The target is a cupin type-2 domain-containing protein from Bradyrhizobium.

Target sequence: MKWCLGVLIAGVLISAASAQDSPFRKELKRADLSGTNMEVITSINEIKPGDSSALHVHHGEESFYVVSGGTIELPDGKQVPFPTGTTGINRRDVPHGAFKVVGDKPIVYLSTHIVDKGVPLYDTPK

Starting nanobody, numbered sequentially along the chain: QVQLVESGGGLVQAGGSLRLSCVVSGSVSSLKDIGWYRQAPGKQRELVAAILFTGYKYYVDSVKGRFTISKDNAKKTVYLQMNSLKPEDTADYFCNLLIIGPPSEEVWGQGTQVTVSS

Everything said here about structures and binding comes from computational prediction rather than measurement.

The first candidate combines F53N in CDR2 with I100V and P102G in CDR3, and the predicted loss is large. In the starting design, Phe53 rests against the target's Ile72 and Leu74, Ile100 grazes its Phe82 and Thr86, and Pro102 lies against its Pro83 and Gly85. The candidate cannot be placed reliably on the target. Removing an aromatic ring from a hydrophobic patch and loosening CDR3 with glycine could both contribute. The starting design remains the incumbent.

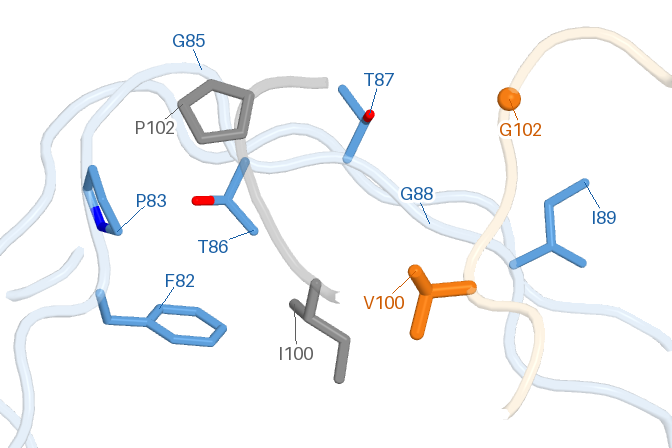
P102G and I100V, overlaid on the earlier design's pose, with old side chains in gray, new ones in orange and target residues, including Phe82, Pro83 and Gly85, in blue. The close-ups each come from a single predicted structure, whose polar contacts are dashed; a bond that most other predictions lack is treated as absent in the text.

L52Y and Y56Q, both in CDR2, are together predicted to be severely damaging. The incumbent's Leu52 and Tyr56 both meet the target's Pro95, and Tyr56 also covers its Leu55. No dependable pose emerges after the replacements. Tyrosine may crowd position 52, while polar, flexible glutamine may be a poor partner for these nonpolar loop residues.

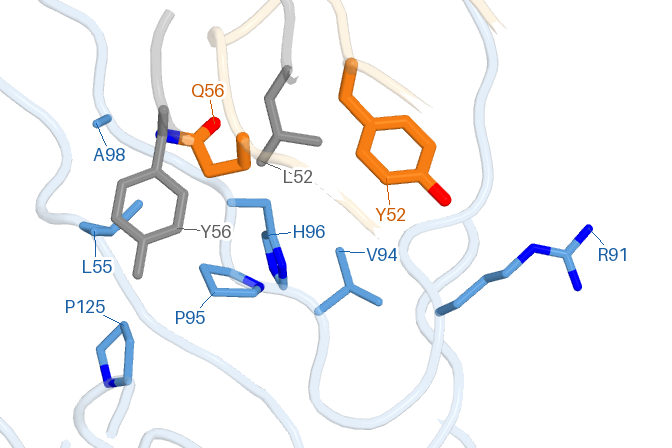
Y56Q and L52Y near the target's Leu55, Val94 and Pro95.

A candidate with L52T in CDR2 and P102V and P103R in CDR3 is expected to be a stronger binder. The smaller Thr52 only brushes the target's Val94 and Pro95. Val102 keeps proline's contact with the target's Gly85, and Arg103 finds no lasting partner.

The new contacts appear elsewhere: binder residues Tyr56, Tyr58 and Leu98 reach the target's Ala98, Asp93 and Ile89, respectively. Meanwhile, binder residues Leu47, Thr54 and Tyr56 leave its Val94, Ala98 and Pro95. Less bulk at 52 and fewer rigid prolines may let the nanobody settle differently, though no single replacement can be credited. This candidate becomes the incumbent.

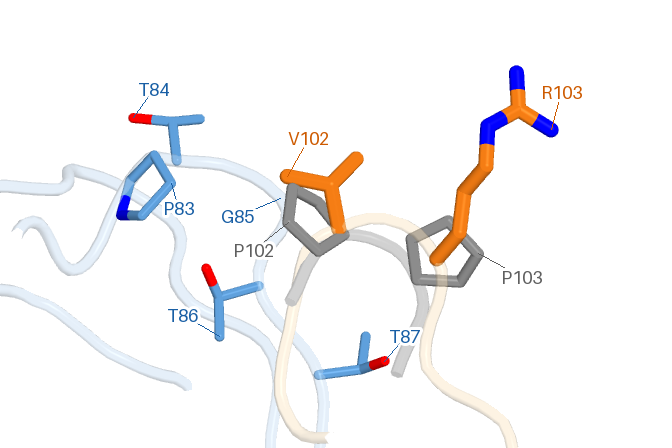
P102V and P103R beside the target's stretch from Pro83 to Thr87.

Combining L31A in CDR1 with F53P and Y58D in CDR2 brings a large predicted loss. The incumbent's Leu31 leans on the target's Phe82, Phe53 on its Leu74, and Tyr58 on its Asp93, Val94 and Pro95. All these side chains shrink, and the model finds no convincing pose. Besides removing hydrophobic surface, the replacements could bring a negative charge close to the target's Asp93.

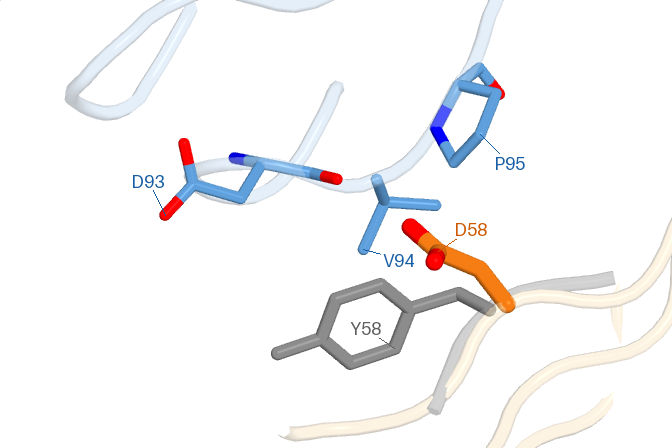
Y58D, overlaid on the earlier design's pose, with the target's Asp93, Val94 and Pro95.

Y56L and K57F in CDR2, with S104E in CDR3, are predicted to be damaging. Leu56 keeps the target's Leu55 but trades its Ala98 for Pro95 and His96. Phe57, like the lysine before it, hardly reaches the target's Pro95. Glu104 only skims the target's Thr87 and Gly88, whereas serine sat against Thr87, and the binder's Leu98 loses the target's Ile89. A looser CDR3 fit or the missing ring at 56 could be responsible.

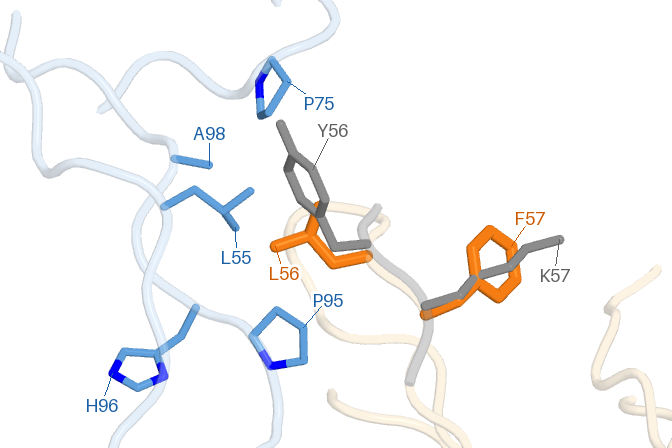
Y56L and K57F with the target's Leu55, Pro95, His96 and Ala98.

The next candidate reverts a CDR2 position with T52L and adds I100Y and V102A in CDR3; it is expected to be a weaker binder. Tyr100 presses against the target's Phe64 and Gly88, but Ala102 has only a light touch around its Gly85, as Leu52 does on its Pro95. The binder's Tyr56, Tyr58 and Leu98 give up their recently gained contacts, and several starting contacts return, including framework Leu47 with the target's Val94. This suggests that leucine at 52 favors the original seating, although the replacements are not separated.

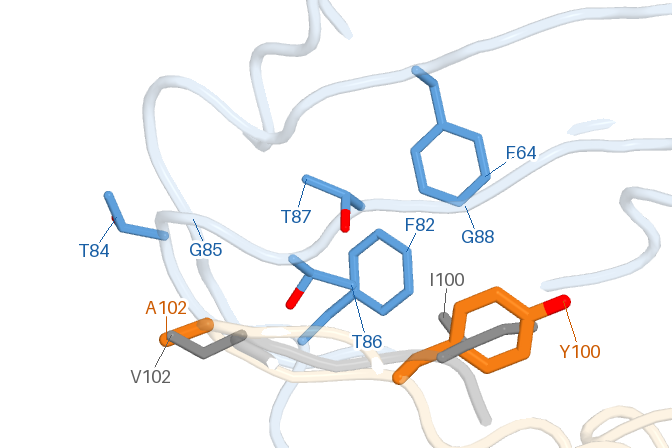
I100Y and V102A with the target's Phe64, Phe82, Gly85 and Gly88.

F53L, alone in CDR2, is predicted to be severely damaging. The incumbent's Phe53 lies against Leu74 on a target strand, and with leucine in its place no reliable pose is found. Both side chains are hydrophobic, so the size or flat face of the ring probably matters. The earlier candidates that put asparagine or proline here fit that reading.

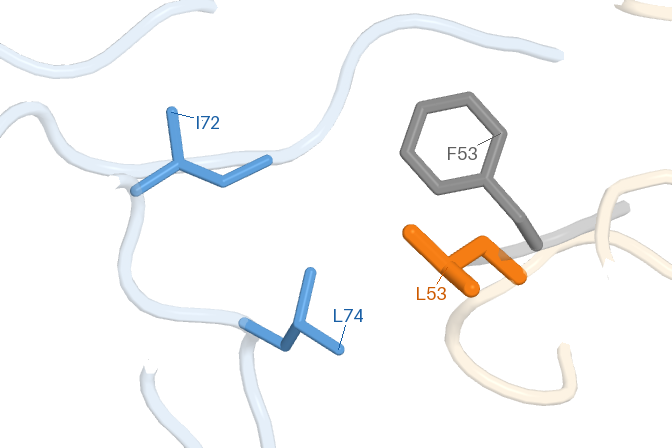
F53L beside the target's Ile72 and Leu74.

Pairing L31I in CDR1 with G101Y in CDR3 gives a large predicted loss. In the incumbent, Leu31 contacts the target's Phe82, and Gly101 forms a backbone-to-backbone hydrogen bond with its Thr87. The candidate's placement is too uncertain to show new contacts. Glycine may let CDR3 approach this strand more closely than tyrosine can, though isoleucine's different branching at 31 may also count.

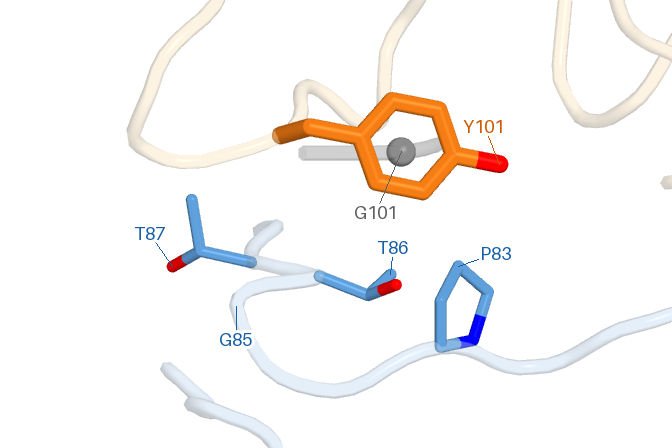
G101Y near the target's Pro83, Gly85, Thr86 and Thr87.

The single CDR2 replacement Y56H is predicted to be advantageous. Histidine keeps the contact with the target's Leu55 and lets go of its Ala98, while the binder's Leu31 gains the target's Val80. A smaller flat ring may allow a slightly better seating overall, since the contacts at 56 do not themselves explain the gain. His56 is carried forward in the new incumbent.

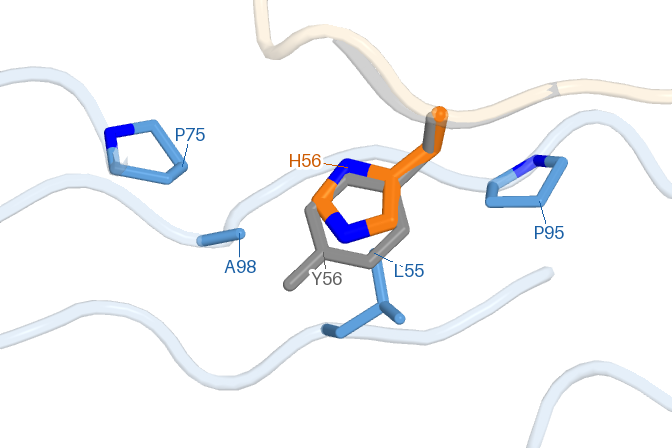
Y56H among the target's Leu55, Pro75, Pro95 and Ala98.

H56F in CDR2, together with I100T and R103N in CDR3, yields a predicted gain. Phe56 holds the target's Leu55 and recovers its Ala98, offering a nonpolar ring without tyrosine's hydroxyl. Thr100 nestles against the target's Phe64 and Phe82, where isoleucine made only glancing contact, perhaps because a shorter side chain lets the loop sit closer. Asn103, like arginine, has no steady partner, and the binder's Leu31 loses the target's Val80. The credit cannot be divided, and all three replacements enter the incumbent.

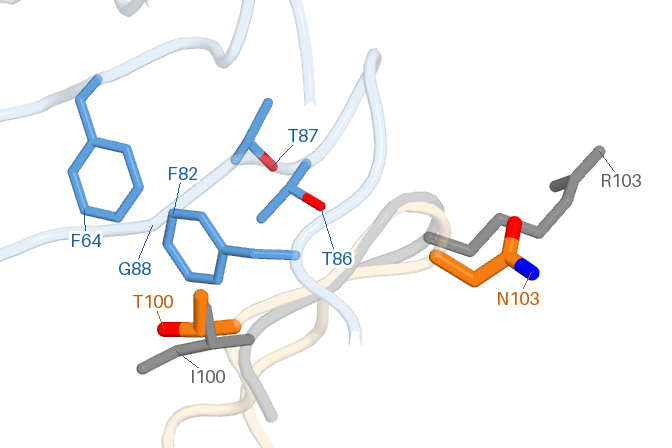
I100T and R103N with the target's Phe64, Phe82 and Thr86 to Gly88.

With F56I as its only replacement, the next candidate is expected to be a weaker binder. Ile56 still meets the target's Leu55 but exchanges its Ala98 for Pro95, much as leucine did. Histidine does well without reaching that alanine, so the lost contact is an incomplete explanation. More likely, this part of CDR2 is better served by a flat ring than by a branched aliphatic side chain.

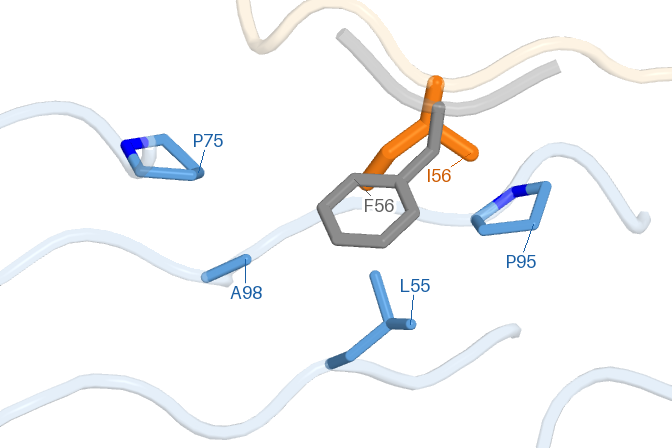
F56I with the target's Leu55, Pro75, Pro95 and Ala98.

K32Y in CDR1 and K57Y in CDR2 are jointly predicted to be advantageous. Position 32 has no persistent target contact before or after, and position 57 stays at the fringe of the target's Pro95. Elsewhere, the binder's Leu31 regains the target's Val80, Phe56 adds its Pro95, and the Gly101 backbone makes a further hydrogen bond to its Thr87. The binder's Tyr58 and Val102 lose the target's Pro95 and Pro83, respectively. The benefit seems indirect, perhaps arising from altered loop shape or reduced positive charge. Both tyrosines are kept in the new incumbent.

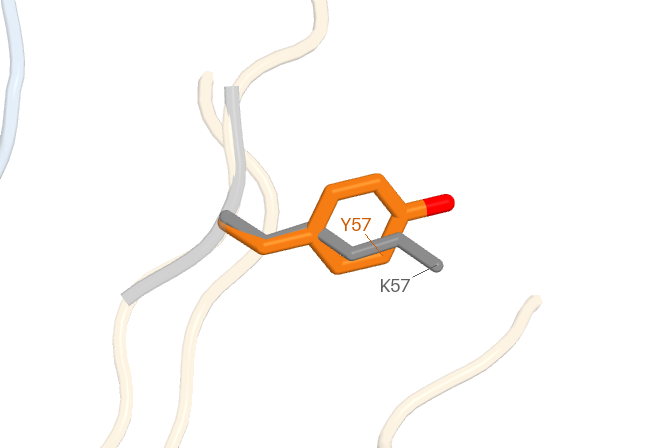
K57Y, with no target residue close enough to be drawn.

A large predicted loss follows from L31W in CDR1, Y58R in CDR2 and L98I in CDR3. The incumbent's Leu31 sits against the target's Val80 and Phe82, Tyr58 against its Asp93 and Val94, and Leu98 against its Ile89. The candidate has no trustworthy pose. Tryptophan may be too bulky for its site, and arginine, although opposite in charge to the target's Asp93, may not reproduce the fit of a tyrosine ring.

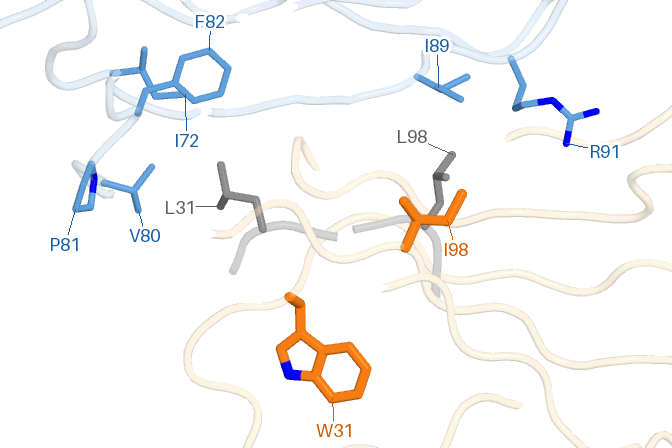
L31W and L98I, overlaid on the earlier design's pose, with the target's Val80, Phe82 and Ile89.

Taken alone, L98I is predicted to be damaging. Ile98 makes no steady contact where leucine reached the target's Ile89, and the binder's Gly101 loses its additional hydrogen bond to the target's Thr87. Isoleucine branches closer to the backbone, which may shorten its reach and disturb CDR3. The loss is smaller than in the preceding candidate, suggesting that L31W, Y58R or both add harm there.

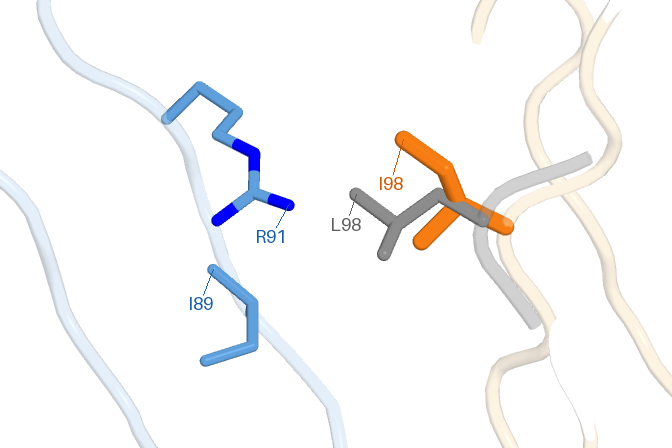
L98I near the target's Ile89 and Arg91.

The CDR3 pair T100V and G101K is expected to make a much weaker binder. Val100 only grazes the target's Phe82 and Thr86, in place of threonine's close fit against its Phe64 and Phe82. Lys101 lacks glycine's hydrogen bonding to the target's Thr87, and a new bond from the binder's Ser104 to that residue evidently does not compensate. Valine is about the size of threonine, so the lysine is the likelier disruption, though the missing hydroxyl at 100 could matter too.

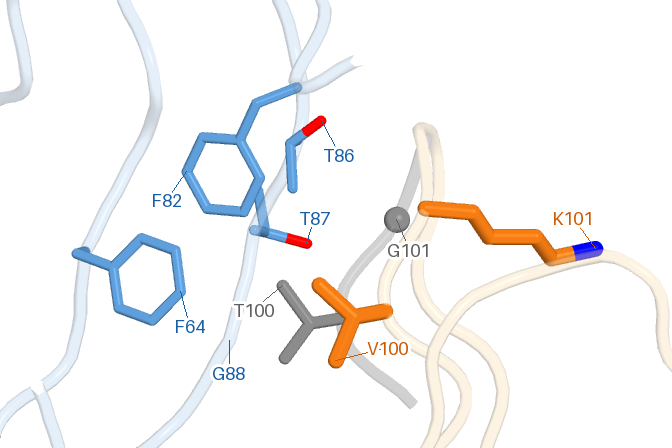
T100V and G101K with the target's Phe64, Phe82, Thr86 and Thr87.

Y57F in CDR2 with G101P in CDR3 is predicted to be severely damaging. Phe57 remains marginal to the target's Pro95. Pro101 contacts the target's Pro83 but loses the hydrogen bonding to its Thr87, plausibly because proline has a constrained backbone and no amide hydrogen.

The binder's Tyr32 gains the target's Phe82 and a hydrogen bond to its Pro81 backbone, and Phe53 reaches its Ile72. However, the binder's Leu31 leaves the target's Val80 and Phe82, and framework Tyr37 loses a hydrogen bond to its Arg91. The interface appears to rearrange, and the incumbent stays.

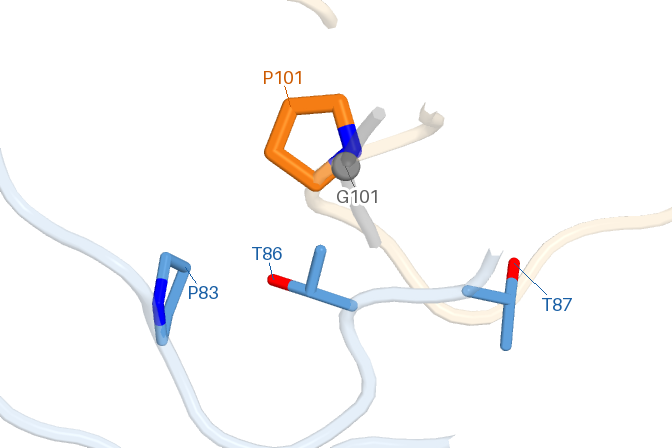
G101P beside the target's Pro83, Thr86 and Thr87.

The best design is therefore the candidate that introduced K32Y and K57Y. Relative to the start, it carries K32Y, L52T, Y56F, K57Y, I100T, P102V and P103N. It is expected to be a much stronger binder, and its interface is modelled with confidence.

Final sequence: QVQLVESGGGLVQAGGSLRLSCVVSGSVSSLYDIGWYRQAPGKQRELVAAITFTGFYYYVDSVKGRFTISKDNAKKTVYLQMNSLKPEDTADYFCNLLITGVNSEEVWGQGTQVTVSS

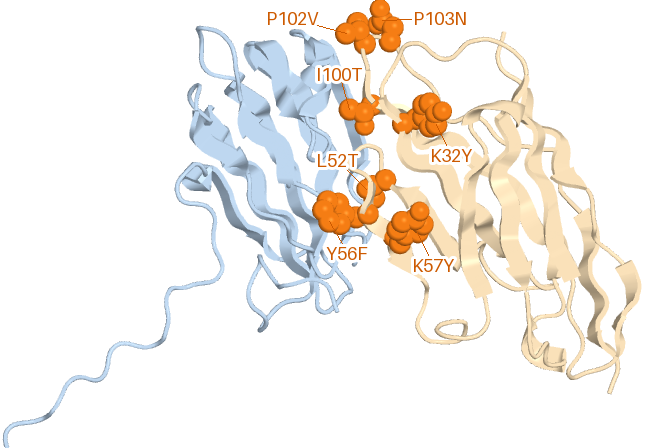
The final complex, with the target in pale blue, the binder in pale orange and side chains that differ from the start as orange spheres.

Against this target, the predictions favor a largely hydrophobic interface supported by backbone hydrogen bonding. In CDR1, leucine at 31 covers the target's Val80 and Phe82. In CDR2, they favor phenylalanine at 53 against the target's Leu74, a flat ring at 56 against its Leu55, Pro75, Pro95 and Ala98, and tyrosine at 58 against its Asp93 and Val94. The binder's Thr54 and Tyr37, never varied, engage the target's Pro75 and Arg91, respectively.

In CDR3, the favored arrangement has leucine at 98 reaching the target's Ile89, compact threonine at 100 against its Phe64 and Phe82, glycine at 101 bonded to its Thr87, and valine at 102 over its Gly85. Threonine at 52 and tyrosines at 32 and 57 accompany predicted gains with little direct contact.

The clearest replacements to avoid are F53L, F56I and L98I, each predicted to be damaging alone despite preserving hydrophobicity. Every candidate that replaces the binder's Leu31, Tyr58 or Gly101 also shows a large predicted loss, though always alongside other changes, so the predictions favor leaving those residues in place.